Binder design against a Leptolyngbya porin family protein

The target is a porin family protein from an unclassified Leptolyngbya.

Target sequence, possibly a single domain: MAGQAAFAQPEEEDEPKQERGYIGIGGNVGFSGDESALGDGGFAIVSRTRIFDYLSLRNSTVFGDETASLFALTGEVPLTNSGGDITAIPFVGGGVWLHGELDPLLSVGVDVPLNDFTVTTRINVGFDNENTDAGLLIGIGYNFSLF

Starting minibinder: HEEEEKLERMIFLLELLIYLIKFYLPYKKVIKKILKKLKKAAGKDKDKDKDKDKDEDDEDENNPLVKIIKKVKKISKIIEAPIFIIAHILVVAM

A model of the two together, with the target as the first chain:
Amino acid sequence: MAGQAAFAQPEEEDEPKQERGYIGIGGNVGFSGDESALGDGGFAIVSRTRIFDYLSLRNSTVFGDETASLFALTGEVPLTNSGGDITAIPFVGGGVWLHGELDPLLSVGVDVPLNDFTVTTRINVGFDNENTDAGLLIGIGYNFSLF
Amino acid sequence: HEEEEKLERMIFLLELLIYLIKFYLPYKKVIKKILKKLKKAAGKDKDKDKDKDKDEDDEDENNPLVKIIKKVKKISKIIEAPIFIIAHILVVAM
Repeated sequence: MAGQAAFAQPEEEDEPKQERGYIGIGGNVGFSGDESALGDGGFAIVSRTRIFDYLSLRNSTVFGDETASLFALTGEVPLTNSGGDITAIPFVGGGVWLHGELDPLLSVGVDVPLNDFTVTTRINVGFDNENTDAGLLIGIGYNFSLF
Repeated sequence: HEEEEKLERMIFLLELLIYLIKFYLPYKKVIKKILKKLKKAAGKDKDKDKDKDKDEDDEDENNPLVKIIKKVKKISKIIEAPIFIIAHILVVAM
């Protein structure tokens, strides 16, 4: 493997890819709604694991007066520069969120890998009957499949 | 063989995650019912249980029912945090 592309590919010859994901922390700032920390804001834990080449399972937990935990299956497209390095990974998906009850969620954003870390920006929209909580989450995660 | 073991592990962890969520939902309903009854007994308007951390009745530290309400909220958060942390671990382990 040549240059920086080597750290993006697993060293395993007969093993599946080792792009696992990340786990880390961040913060959430609410746009709309006040039913949970998704709409209010708060300290966040973030994680991501890659299920298939273009599909990940993402979890966000925002702590607050009513803690919210968000689970999304996201489709994603890694963007590369001319040197073959991944510069950004936009994603979009949906799932469910837990805020005392289980309701549908939409999630969109971008991950920016930076060596051992990934900076993630997520916009999450949680639906609840007649109300909608929405927030902007910014976090940094520690990558598990590192050089 | 190795691909089948990986798939079996992912399915198992997904089942554990779903099981964890299925435990969280009824637990949370019970806690909300208990809090609603306690707030009603403390003479609070039950229609305001959706207020943020600005529920002014939580400021009366001398009222025994208010102290119990605060303790139930604290215990609930203590139980919820491990649940969500375990969920993150399950997600990462897949």

All structures, and all gains, losses and neutral effects, are computational estimates rather than measurements.

The K6G/L25M variant is compared with the starting design, the first incumbent, and its predicted binding is worse. In binder helix 1, M25 keeps the leucine's contacts with target E101 and L102 and adds L98 and G100, but binder Y24 loses its hydrogen bond to the target G100 backbone. Position 6 has no steady contact either way, though glycine may weaken the helix.

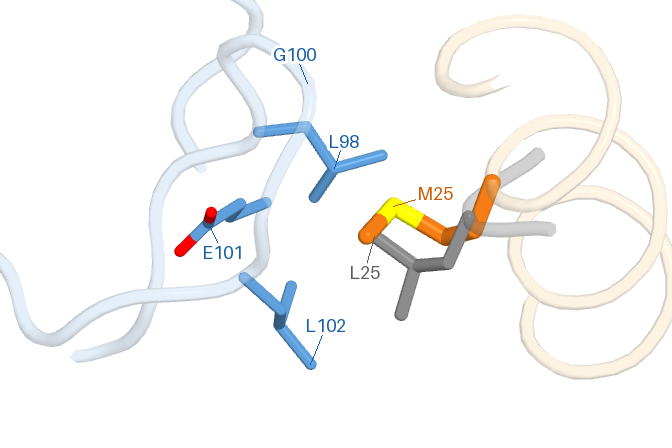
L25M beside target L98, G100, E101 and L102, with the old side chain gray, the new one orange and target residues blue. Throughout, dashed lines are the polar contacts of just the one model drawn; the text counts only contacts that most of the models share.

D53M/H88N is evaluated for binding, and the computed call is unfavorable. H88, in binder helix 2, lies across the target strands and hydrogen-bonds to S47, N59 and T61. Asparagine keeps those bonds but stops packing against V46, S60 and T61, suggesting that the ring's bulk matters too. The binder loop mutation D53M removes only a faint contact with target D65.

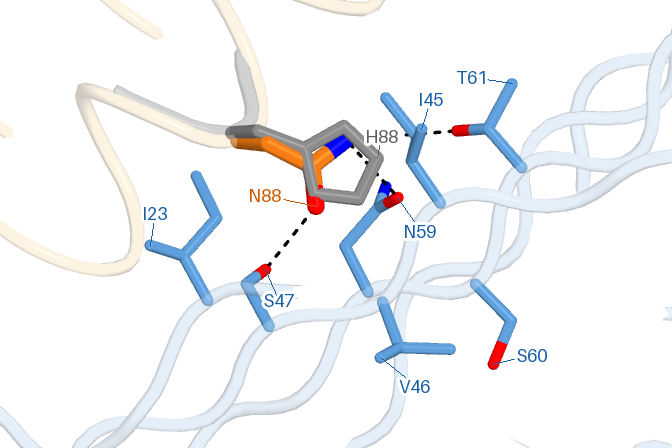
H88N among target I45, V46, S47, N59, S60 and T61.

I21E/F84Y is predicted to be a severe impairment. The variant has no reliable placement on the target. In the incumbent, binder I21 and F84 both contact target L98, and F84 also covers T61, T67 and S69. A new charge and a new hydroxyl may be costly to bury there, but their effects cannot be separated.

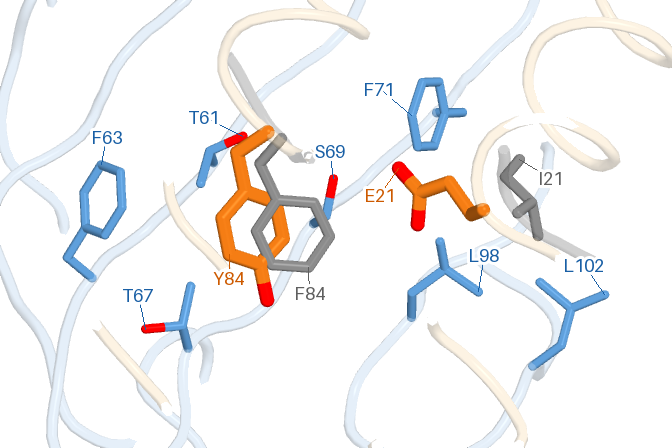
F84Y and I21E near target T61, T67, S69, F71 and L98.

For A81S/M94K, the modelled verdict is strongly destabilizing for binding. No dependable complex emerges. A81 in binder helix 2 only grazes target F63, while the terminal M94 rests on target L57. Both mutations put polar groups beside hydrophobic residues, which plausibly explains the loss.

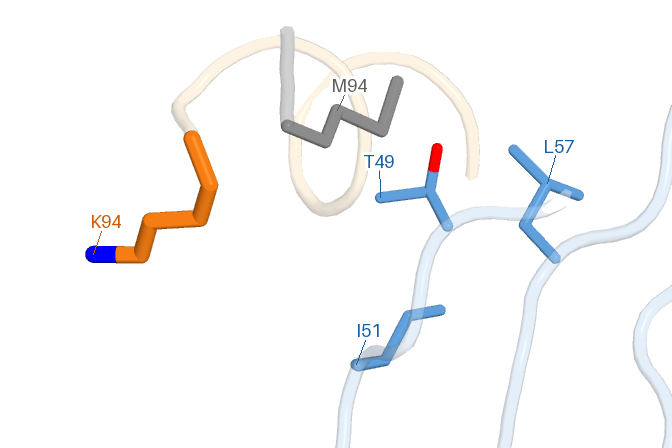
M94K near target T49, I51 and L57.

Against the incumbent, K52E/F84K is predicted to bind far worse. Its position on the target is uncertain. Binder K52 is a loop residue with no lasting contact, so suspicion falls on F84K, which trades a flat ring for a flexible, charged chain over the uncharged target patch of T61, T67, S69 and L98.

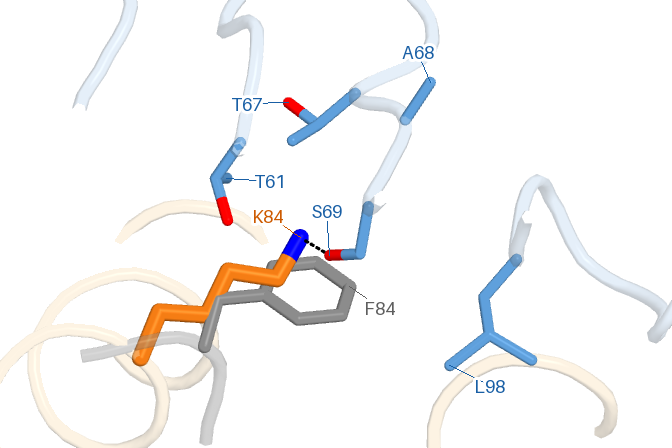
F84K near target T61, T67, S69 and L98.

The computed call on L17M/K28V is strongly unfavorable. The model finds no convincing fit. In binder helix 1, L17 originally packs against target F71, and K28 lies against target G100 and forms a salt bridge with E66. Valine cannot make that bridge and suits a helix less well, although the more flexible M17 may also contribute.

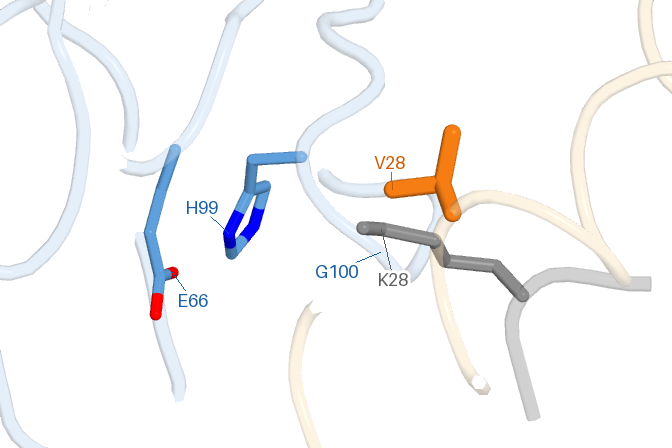
K28V near target E66, H99 and G100.

K77R/F84R is a probable major impairment in the prediction. The binding geometry is again unresolved. In helix 2, arginine keeps the charge that lets binder K77 pair with target D65. The likelier cause is F84R, which brings a charge to the ring's site beside target L98.

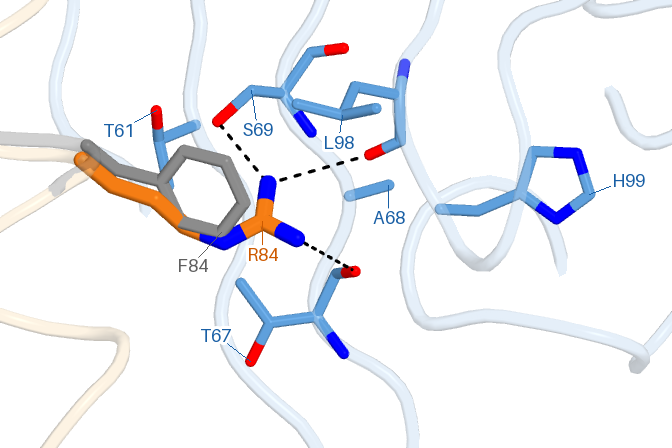
F84R near target T61, T67, S69 and L98.

The predicted verdict on D53N/A81L is destabilizing for binding. Binder N53 loses the aspartate's marginal contact with target D65, while L81 packs against target F63, which alanine hardly reaches. However, binder Y24 leaves target G100 and binder L25 leaves target L102. Extra bulk on helix 2 may shift how helix 1 sits.

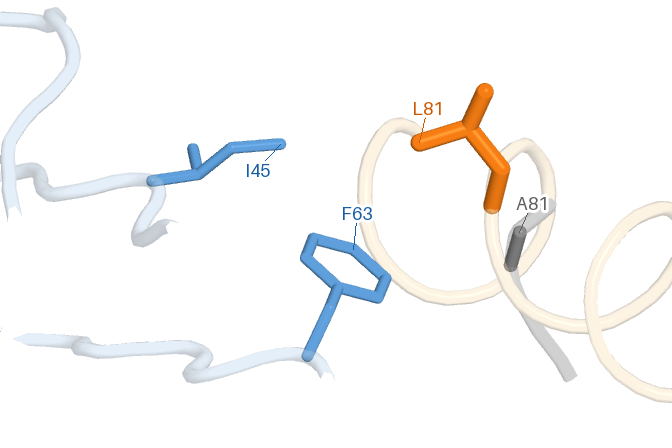
A81L beside target I45 and F63.

Compared with the incumbent, E3S/E80D is predicted to bind better. Binder position 3 has no steady contact before or after. In helix 2, E80 only brushes target T67, and the shorter D80 sits near the like charge of target E66, so the contacts do not explain the gain. Both mutations carry forward in the new incumbent.

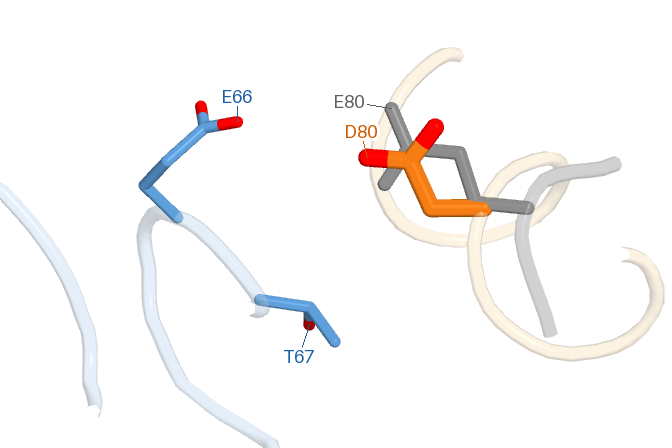
E80D near target E66 and T67.

K6R/M94L is evaluated next, and the computed call is favorable. Like the lysine, binder R6 lies near the positive target R20, but it also packs against that residue and hydrogen-bonds to the target R50 backbone. At the binder's other end, L94 rests on target T49 where methionine touched L57. Arginine's longer reach and broad polar tip may help, though either mutation could supply the gain. This variant becomes the incumbent.

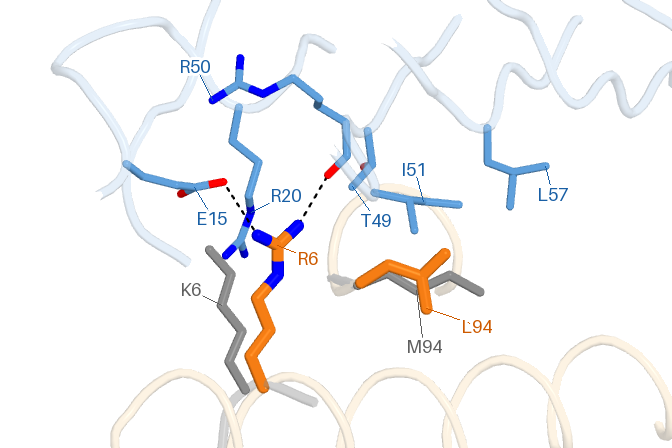
M94L and K6R near target R20, T49, R50, I51 and L57.

K32R/H88N is predicted to be a large impairment. In binder helix 1, R32 switches its salt bridge from target E101 to E66 and its backbone hydrogen bond from G100 to H99, while binder Y24 loses target G100. N88 again covers less of the strands and now also drops the bond to target T61. Both H88N variants fare worse, which points to a preference for histidine.

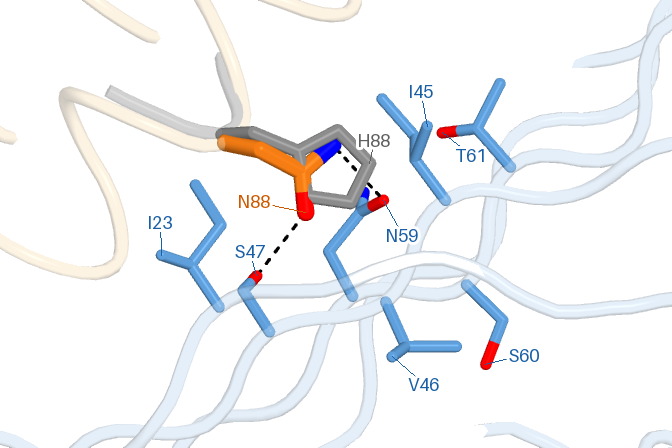
H88N among target I45, V46, S47, N59, S60 and T61.

For M10Y/V91S, the computed verdict is heavily destabilizing for binding. No trustworthy pose is found. In the incumbent, M10 in helix 1 packs against target I51, and V91 in helix 2 contacts target L57 while its backbone hydrogen-bonds to T49. Tyrosine may be too bulky for the first site, or serine too small and polar for the second.

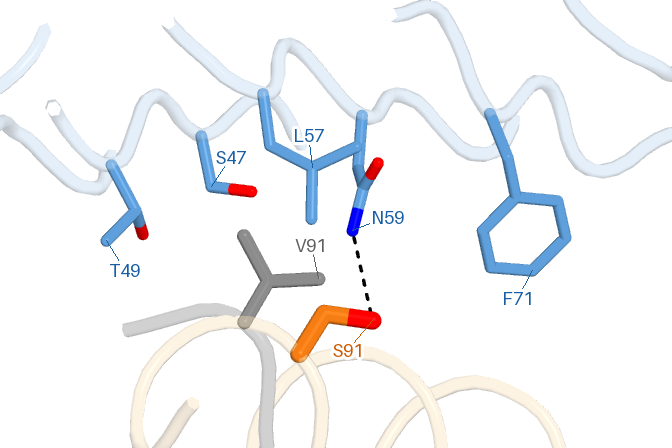
V91S near target S47, T49, L57, N59 and F71.

The K52S/V92A variant is predicted to bind far worse than the incumbent. Binder position 52 stays clear of the target. V92, at the end of helix 2, touches target I23 and F144, but alanine reaches only F144. The binder Y24 bond to target G100 and the binder K28 bridge to target E66 also disappear, suggesting that a loose helix end affects the wider fit.

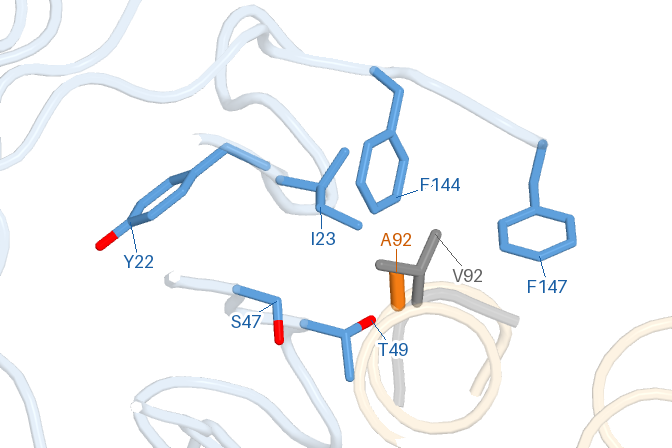
V92A near target I23 and F144.

The computed call on L35I/I78K is neutral. Neither binder position, in helix 1 and helix 2 respectively, contacts the target steadily before or after, which probably explains why even a new charge is tolerated. Binder V91 gains contact with target N59, but the incumbent stays.

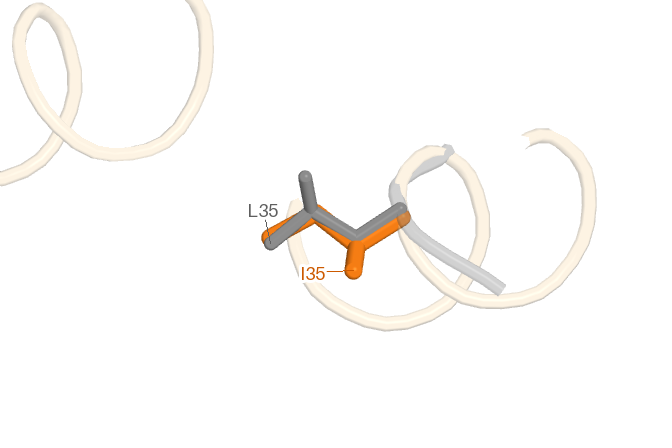
L35I, with no target residue close enough to be drawn.

L17D/K52S is a probable impairment in the model. Binder L17 packs against the ring of target F71, whereas the short, charged aspartate scarcely meets it. Losing this hydrophobic contact is the likely cost, despite a regained salt bridge between binder K77 and target D65. The loop residue S52 again makes no steady contact.

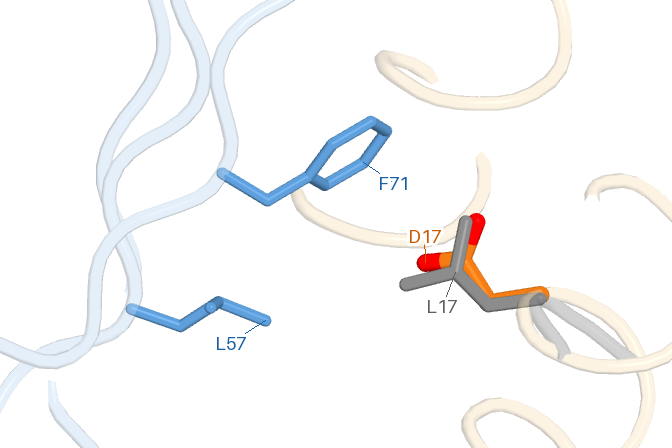
L17D near target L57 and F71.

The modelled verdict on K50S/F84E is destabilizing for binding. Binder loop position 50 remains away from the target. E84 hydrogen-bonds to target T61 and S69 and packs against T61, F63 and T67, but gives up L98. Helix 1 also loses the Y24 and K28 links to target G100 and E66. The new hydrogen bonds apparently do not repay the loss of phenylalanine's nonpolar surface.

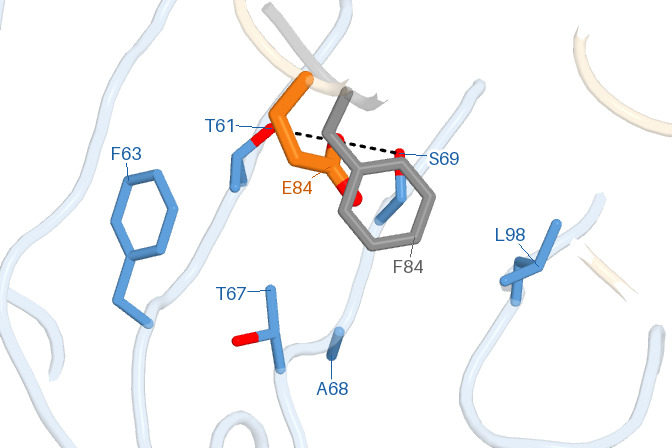
F84E near target T61, F63, T67, S69 and L98.

Set against the incumbent, Y24P/H88Y has far worse predicted binding. The complex cannot be modelled with confidence. Proline removes the binder ring that contacts target L98 and G100, and probably kinks helix 1. Tyrosine at binder position 88 is larger than histidine and is unlikely to reproduce its bonds to target S47, N59 and T61. Either could be enough.

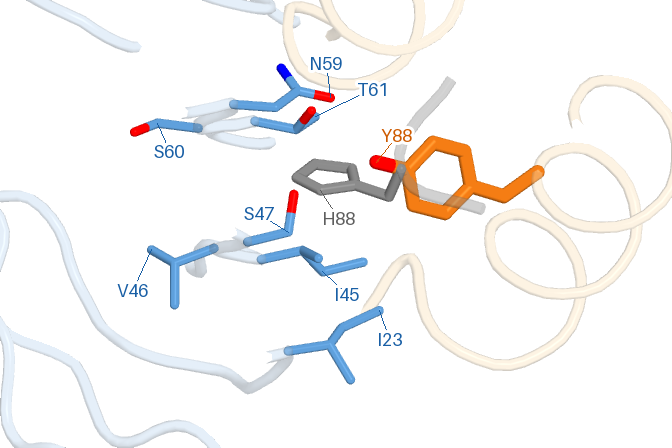
H88Y, laid onto the earlier design's pose, among target I45, S47, N59 and T61.

D49N/V92A is evaluated for binding, and the predicted call is strongly unfavorable. Binder loop position 49 has no steady contact in either form. A92 again keeps target F144 and loses I23, and the same Y24 and K28 links break. A large loss with two different loop partners makes V92A the likely cause.

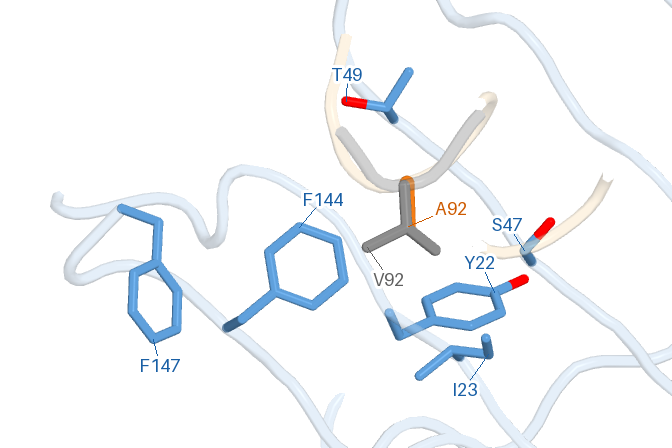
V92A near target I23 and F144.

The best design carries E3S, K6R, E80D and M94L, and is predicted to bind far better than the start.

Final sequence: HESEERLERMIFLLELLIYLIKFYLPYKKVIKKILKKLKKAAGKDKDKDKDKDKDEDDEDENNPLVKIIKKVKKISKIIDAPIFIIAHILVVAL

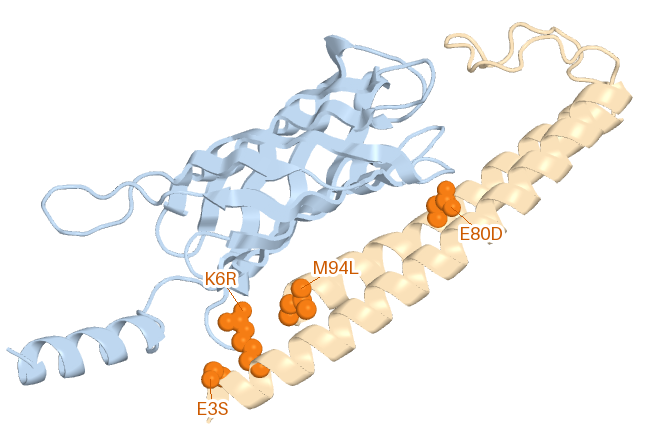
The final complex, with the target pale blue, the binder pale orange and side chains that differ from the start as orange spheres.

The predictions favor a largely hydrophobic binder face with a few well-placed polar groups, though all mutations come in pairs and single-position preferences are inferred. On helix 2, the target appears to want histidine at 88 for both packing and hydrogen bonds around its S47, N59 and T61, phenylalanine at 84 reaching its L98, and valines at 91 and 92 against its L57, I23 and F144.

On helix 1, the favored design sets nonpolar M10, L17 and I21 against target I51, F71 and L98. Binder Y24 holds the target G100 backbone, and K28 and K32 pair with target E66 and E101. Arginine at 6 with leucine at 94 is favored, as is serine at 3 with aspartate at 80, the latter pair for unclear reasons.

The predictions argue against charges at binder positions 17, 21 and 84, smaller side chains at 88, 91 and 92, and helix-breaking residues in helix 1. New contacts alone are a poor guide: every variant modelled as gaining some while losing the Y24 bond to target G100 fares worse.